The target is a YtkA-like domain-containing protein from Chloroflexota: MIRTTALFVVIGFALIGCRESAQPPTTTPEGTPQIDITVDTESTRVGDTVLIVTVTDTAGAPVDAQEIRVRADMTHAGMMPVLGQTDSGEDGRYRVPLQWSMGGSWTVTVTVVLPNGVTAEDTFDFEIES

The starting design is a 90-residue minibinder: QARRRSRRGAGRSAEGLSWDEELFLSRVYRDFKDYFQRQGGDDPDQVEYYFRRFLRQQNYSDHQRRLIRRVYDDYMSYLRSYFERKRRAQ

Predicted structure:
Amino acid sequence: MIRTTALFVVIGFALIGCRESAQPPTTTPEGTPQIDITVDTESTRVGDTVLIVTVTDTAGAPVDAQEIRVRADMTHAGMMPVLGQTDSGEDGRYRVPLQWSMGGSWTVTVTVVLPNGVTAEDTFDFEIES
Amino acid sequence: QARRRSRRGAGRSAEGLSWDEELFLSRVYRDFKDYFQRQGGDDPDQVEYYFRRFLRQQNYSDHQRRLIRRVYDDYMSYLRSYFERKRRAQ
């Protein structure tokens, strides 16, 4: 049987490495993308704000996201979550409009949707003044 | 500003709803709050009456109305709590 030879021939093609630009990011489609997410808010008072979401890779370079989705939940049960999104940004910075509906403790979940459809997600805590 | 990263899985997920459907439901909630306040409303006991009036004035599709019906009790709970807390903060 001659089929045993097939297990070695194609491997060299995938291991040639040093294809430009495709090597440093080790994003795995099955796992969590290797990016860093930070979030700040222009206002910590009840009412309108803009969340500034910054997305970078492990080398600190800006990441182009297809979409940024935000879900803000109050830590108290029984309040409607507040949602925001944007599909435009510059240099890995994204402005997400959002309204703080009440004062108190909030948990903000940020979901980054990458162009290949893979997502990354982190949560952040904020205190909002009435 | 109190900004930090947290690894808590305490968020509420709306299983069975797409992101766009959640956005729609969130917009309905916000639009109603504005409507109720424009009517001079601040009494949690009047919320359901005005919410039904509000819905009759909208051009929502059949699909959209089914979504609202699925979360109707949640809306009533959220809206009552919102206006109760707002009244208490005065």

The site has two parts. The binder's helix 1 lies across target strands bearing Arg69, Arg71, Leu83 and Gln85, while helix 3 meets target loops bearing Gly78, Met79, Met80 and Met102. Every structure and outcome here is computed by prediction, and none is measured in an assay. Each round makes substitutions in the reference, the best binder so far.

Round 1 is W19F+Y75L. Trp19 packs on target Arg69, Leu83 and Gln85, hydrogen-bonding to the last; Tyr75 grazes target Met80. Is the pair expected to enhance or reduce affinity?

Result: Expected to enhance it, so both substitutions enter the reference. Phe19 keeps the packing without the hydrogen bond, and Leu75 settles against Met80. Binder Leu23 moves from target Gln85 to Gly84, and binder Ser26 now hydrogen-bonds to the Leu83 backbone. Smaller hydrophobic side chains may seat the helices better, though either substitution could be responsible.

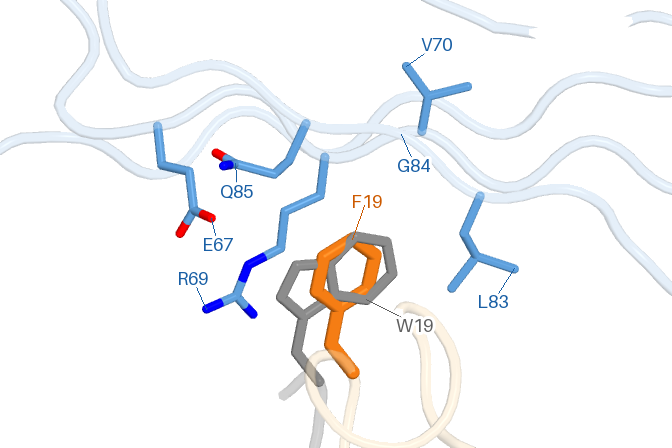
W19F, with the old side chain gray, the new one orange, and target residues including Arg69, Leu83 and Gln85 blue. Only one of the repeated predictions is pictured each time, with dashes for its possible hydrogen bonds; the text follows the consensus of the predictions, so the two can differ.

Round 2 is E22L+S26A. Glu22 forms a salt bridge with target Arg71, and Ser26 touches target Leu83 and bonds to its backbone. With only these differences, would predicted binding stay the same?

Result: No, it would fall sharply. The binder cannot be placed reliably. Neither new side chain can hydrogen-bond, so lost polar anchoring is a plausible cause.

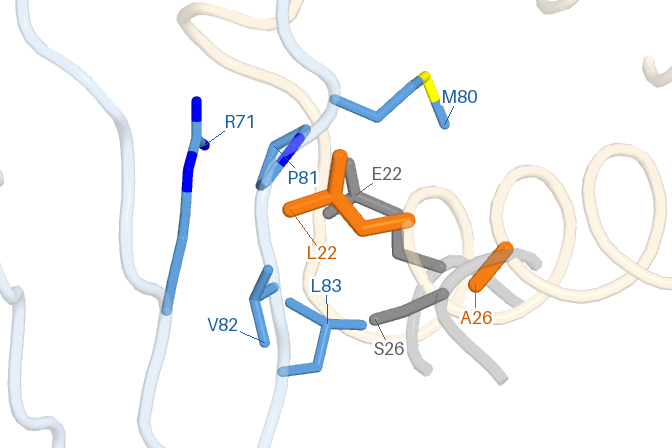
E22L+S26A near target Arg71 and Leu83.

Round 3 is R85G. Arg85, in helix 3, lies against target Met79 and Met102 and hydrogen-bonds to the target Ala77 backbone. Is this a predicted gain, a loss, or neutral?

Result: Loss. Gly85 makes no lasting contact, and the binder shifts. Glycine leaves nothing to cover the methionines and may also weaken the helix.

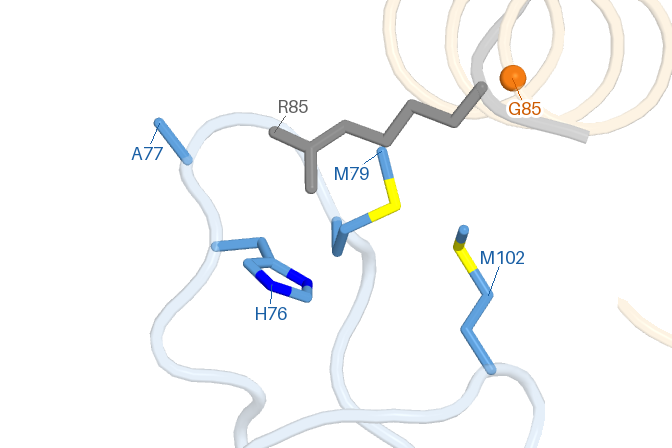
R85G near target Ala77, Met79 and Met102.

Round 4 is F19L+L25I. Phe19 rests on target Arg69, Leu83 and Gln85, while Leu25 only brushes target Met80. A quick check on the prediction: gain, loss, or wash?

Result: A large loss, with no trustworthy pose. Leucine may be a poor stand-in for a flat ring across the strands, but beta-branched isoleucine could also strain helix 1.

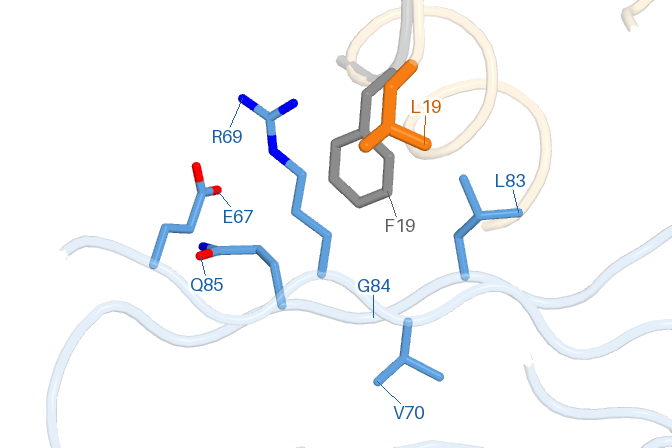
F19L, laid onto the earlier pose, near target Arg69, Leu83 and Gln85.

Round 5 is E22K, which changes the partner of target Arg71. Does it reduce the binder's predicted affinity?

Result: Yes, affinity seems to drop steeply. Lys22 merely skims target Leu83, the binder moves, and its Leu75 leaves target Met80. Lysine puts a positive charge where an arginine awaits a negative one. This lone substitution suggests that the salt bridge helps hold the pose, and its removal could explain round 2 as well.

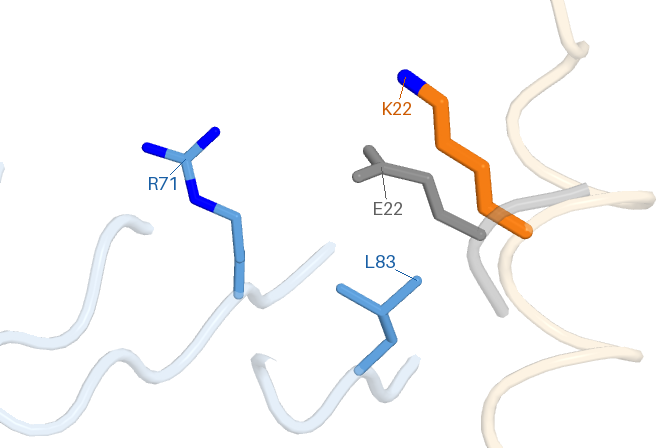
E22K near target Arg71 and Leu83.

Round 6 is S81N+R85M. Ser81 hardly reaches target Gly78 and Met79; Arg85 contacts target Ala77, Met79 and Met102. What is the verdict: tighter, looser, or the same predicted binding?

Result: Tighter, and the pair joins the reference. Asn81 hydrogen-bonds to the Gly78 backbone, while Met85 keeps only the Met102 packing. The longer amide at 81 may reach where serine cannot, and methionine, unlike glycine, still offers a long nonpolar surface at 85. Their contributions cannot be separated.

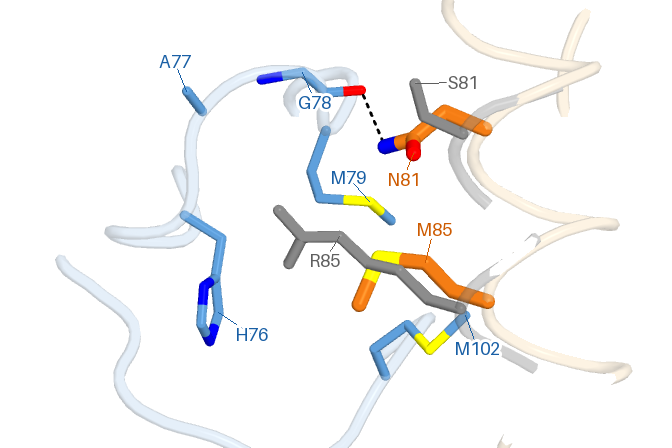
S81N+R85M near target Gly78, Met79 and Met102.

Round 7 is R5Y+S26W. Arg5, in the binder's N-terminal loop, brushes target Asp122 through Asp125; Ser26 bonds to the target Leu83 backbone. Should we expect enhanced or reduced affinity?

Result: Neither, so the reference stays. In a shifted pose, Trp26 trades the hydrogen bond for packing on target Val82, Leu83 and Gln99. Tyr5 lies on target Thr28, Pro29 and Ala120 and bonds to the target Ile35 backbone, as does binder Arg3. More contacts need not mean a better prediction.

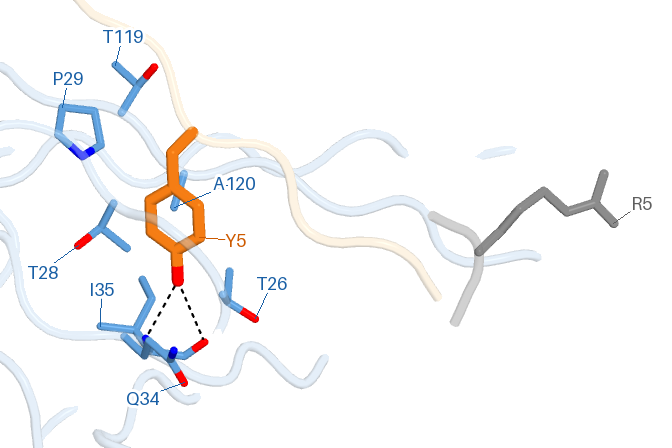
R5Y, with the old binder laid onto the new pose, near target Thr28, Pro29, Ile35 and Ala120.

Round 8 is Q1R+F19R. Gln1 scarcely meets target Thr44, and Phe19 covers target Arg69, Leu83 and Gln85. If nothing else changed, would modelled binding hold steady?

Result: No, it would decrease greatly, leaving no dependable pose. Arg19 is the likelier culprit, since it swaps a hydrophobic ring for a positive charge beside target Arg69.

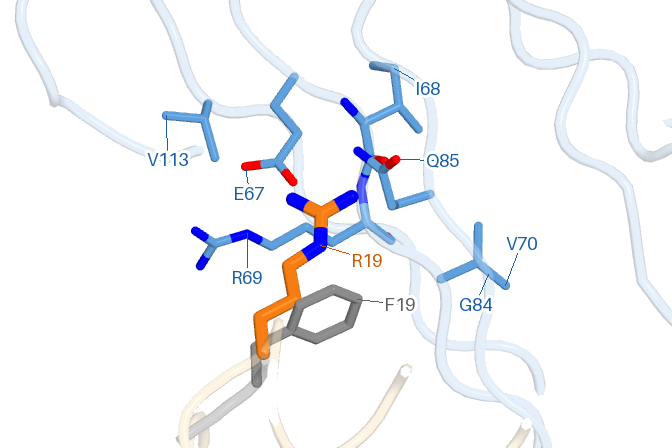
F19R, laid onto the earlier pose, near target Glu67, Arg69 and Gln85.

Round 9 is R5N+E22P. Arg5 lightly touches the target around Asp122, and Glu22 pairs with target Arg71. How should we label the prediction: gain, loss, or neutral?

Result: A large loss, and the binder's placement is uncertain. Proline removes the charge and tends to break helices, which makes it more suspect than the loop substitution.

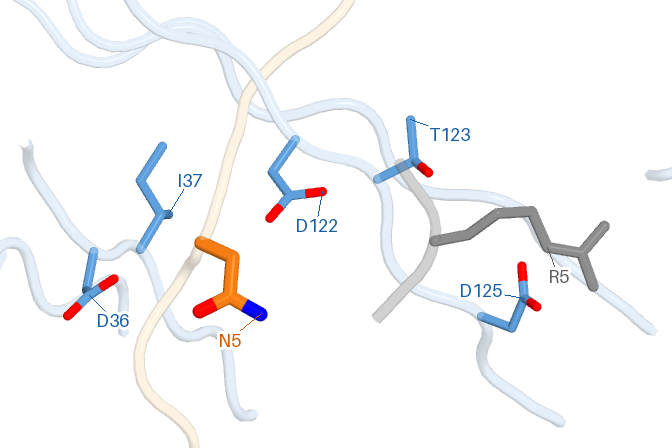
R5N, laid onto the earlier pose, near target Asp122, Thr123 and Asp125.

Round 10 is A2S+L75K. Ala2 grazes target Asp125 and Phe126, while Leu75 sits against target Met80. Do we predict a gain, a loss, or a wash?

Result: A heavy loss. Ser2 has no stable contact. Lys75 still touches Met80, as binder Leu79 now does, but the pose changes and binder Tyr78 loses target Met79. A charge may be costly in this hydrophobic spot even when the contact survives.

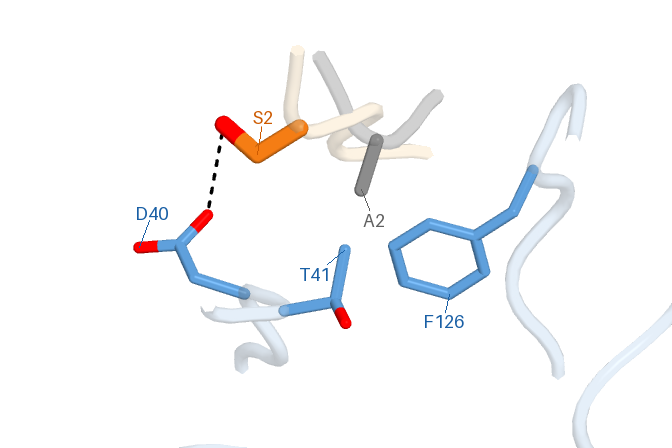
A2S, with the old binder laid onto the new pose, near target Asp40, Thr41 and Phe126.

Round 11 is L25W, at a leucine just within reach of target Met80. Does it lower the computed affinity?

Result: Yes, affinity seems to decrease. Trp25 does pack on Met80, but the binder shifts and its Leu75 loses that same methionine. The bulky ring appears to displace an existing contact.

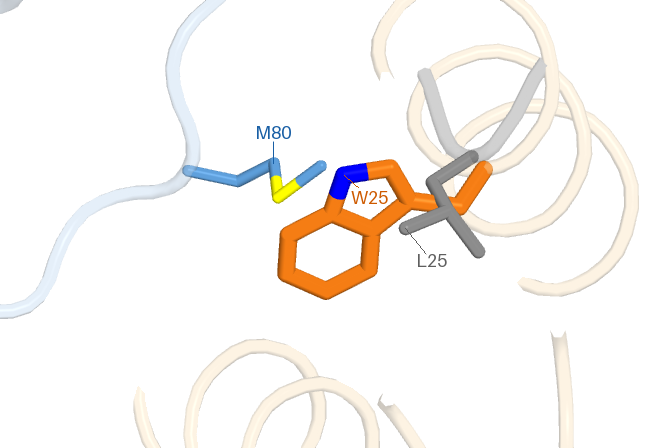
L25W near target Met80.

Round 12 is R7Q+F19L. Arg7, in the N-terminal loop, brushes target Thr123; Phe19 lies on target Arg69, Leu83 and Gln85. Is predicted binding tighter, looser, or the same?

Result: Much looser, without a credible pose. F19L has now fared badly with two different companions, strengthening the inference that this position needs a broad hydrophobic ring.

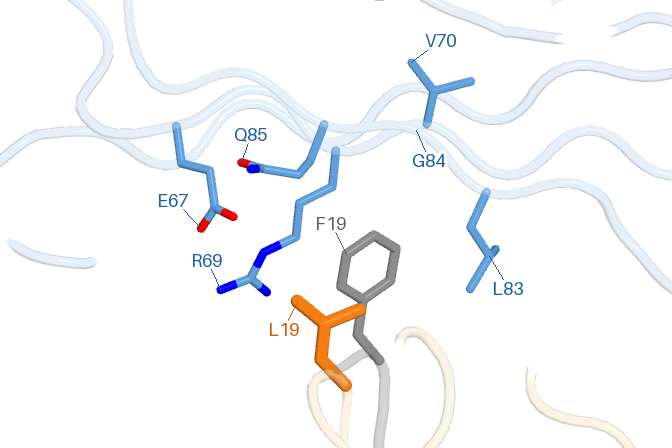
F19L near target Arg69, Leu83 and Gln85.

Round 13 is R7A+S26E. Arg7 skims target Thr123, and Ser26 bonds to the target Leu83 backbone. Is the expected effect affinity-enhancing or affinity-reducing?

Result: Expected to be reducing. Ala7 grazes target Glu121, while Glu26 keeps the bond and adds target Val82. In the altered pose, binder Tyr82 gains target Met79 and binder Leu75 loses target Met80. Size alone is an unlikely explanation, since tryptophan is tolerated at 26 in round 7; charge beside nonpolar residues may matter, as may losing Arg7.

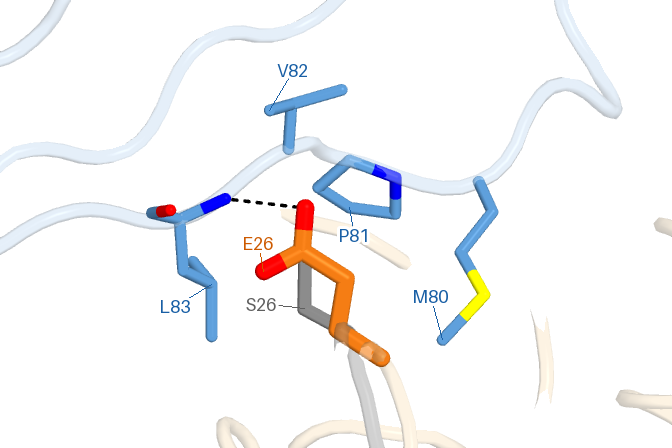
S26E near target Val82 and Leu83.

Round 14 is L23V+Y82F. Leu23 packs on target Leu83 and Gly84, and Tyr82 on target Ser101 and Met102. With just these changes, would computed binding remain the same?

Result: No, it would fall a long way. Val23 keeps only Leu83, and Phe82 only Met102. Binder Phe19 loses Leu83, Ser26 its hydrogen bond, and Leu75 its hold on target Met80. Trimming both side chains seems to loosen both helices, though neither substitution is tested alone.

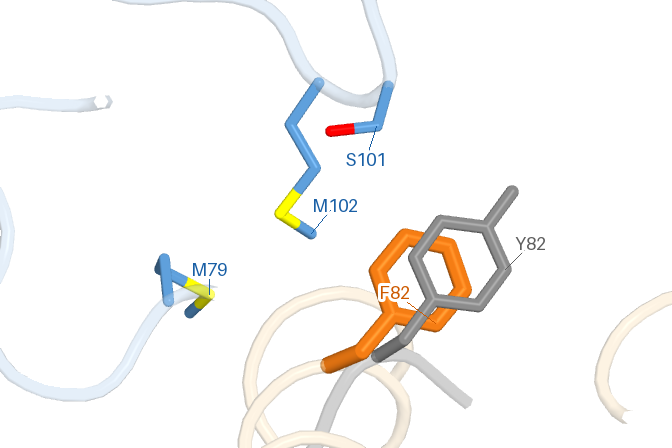
Y82F near target Ser101 and Met102.

Round 15 is Y29H. Tyr29, in helix 1, rests on target Met80. Which label fits predicted binding: gain, loss, or neutral?

Result: Gain, and His29 enters the reference. It retains Met80 while the pose adjusts: binder Lys33 hydrogen-bonds to target Gln99, and binder Tyr82 picks up target Met79. The smaller ring may let these other residues settle closer.

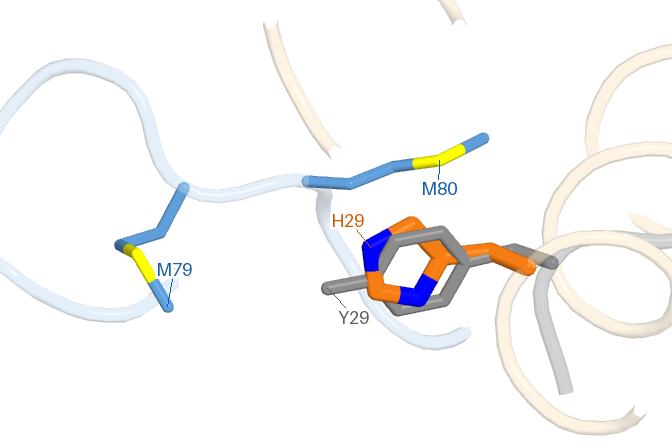
Y29H near target Met79 and Met80.

Round 16 is K33Q+Y78R. Lys33 bonds to target Gln99, and Tyr78 spans target Gly78, Met79 and Met80. A quick call on modelled binding: gain, loss, or wash?

Result: Wash, and the reference stands. Gln33 only brushes target Gln99 and Ser101, and binder Leu75 loses Met80. Arg78 keeps Met80 and hydrogen-bonds to the Met79 backbone, perhaps making up for what is lost.

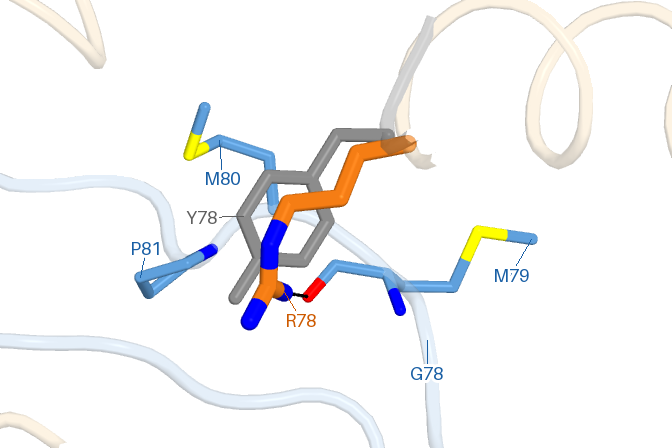
Y78R near target Gly78, Met79 and Met80.

Round 17 is L25Y+M85N. Leu25 grazes target Met80, and Met85 leans on target Met102. Does the pair reduce predicted affinity?

Result: Yes, it seems to decrease greatly. Tyr25 still only grazes Met80, and Asn85 has no lasting partner. The shifted binder gains a salt bridge from its Arg8 to target Glu121, but loses the Leu75 packing and the Asn81 hydrogen bond. Asparagine is probably too short for Met102, and bulk at 25 may again interfere.

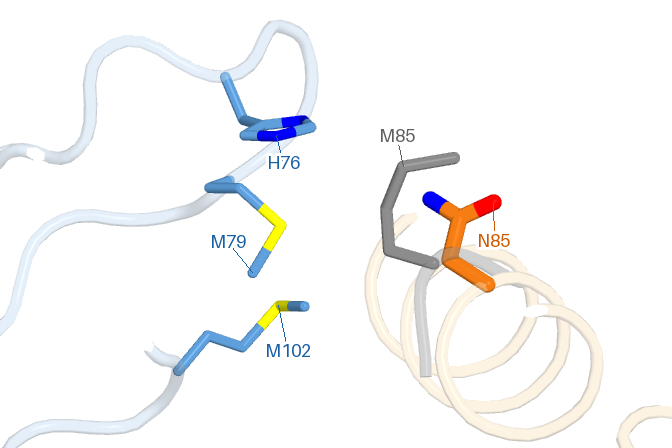
M85N near target Met79 and Met102.

Round 18 is F19H+N81F. Phe19 covers target Arg69, Leu83 and Gln85; Asn81 bonds to the target Gly78 backbone. What is the predicted verdict: tighter, looser, or the same?

Result: Far looser, with no reliable placement. Histidine is smaller and more polar than phenylalanine, and the ring at 81 cannot supply the hydrogen bond. Either could be to blame.

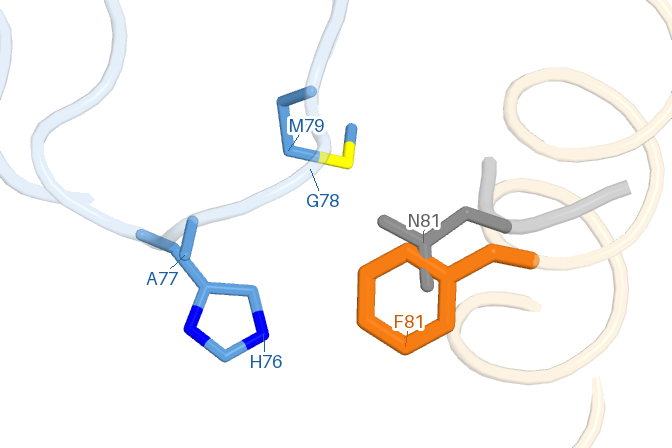
N81F, laid onto the earlier pose, near target Ala77, Gly78 and Met79.

The best design comes from round 15 and carries W19F+Y29H+Y75L+S81N+R85M. Its interface is modelled with confidence, and it is predicted to bind far better than the start: QARRRSRRGAGRSAEGLSFDEELFLSRVHRDFKDYFQRQGGDDPDQVEYYFRRFLRQQNYSDHQRRLIRRVYDDLMSYLRNYFEMKRRAQ

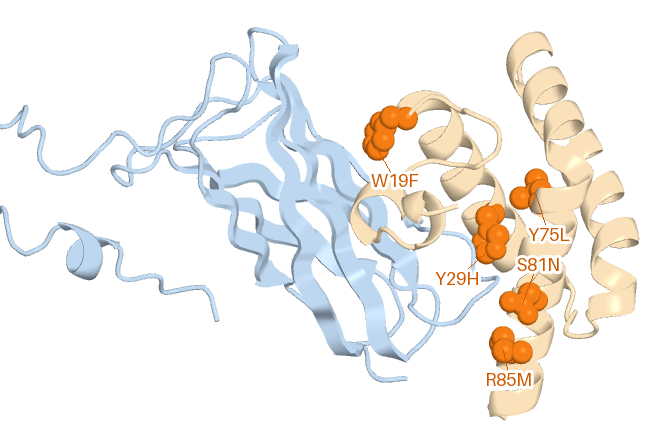
The final complex, with the target pale blue, the binder pale orange, and side chains that differ from the start as orange spheres.

So what does this target want? On its strands, the predictions favor a hydrophobic ring at binder position 19 over target Arg69, Leu83 and Gln85, and a negative charge at 22 facing target Arg71. Binder Leu23 and Ser26 complete the grip on target Leu83, although 26 allows some variation.

At the methionine-rich loops, they favor a compact ring at binder position 29 and leucine at 75 against target Met80, a hydrogen-bond donor at 81 for the target Gly78 backbone, and a long side chain at 85 for target Met102. Binder Tyr82 is worth keeping, and bonds to the target Ser101 backbone in the final model. Positions 33 and 78 seem more forgiving.

The predictions discourage losing the charge at 22 and placing bulky rings at 25 or short side chains at 85. On the evidence of paired substitutions only, they also disfavor leucine, arginine or histidine at 19, glutamate at 26 and lysine at 75, and show no benefit from new contacts in the binder's N-terminal loop.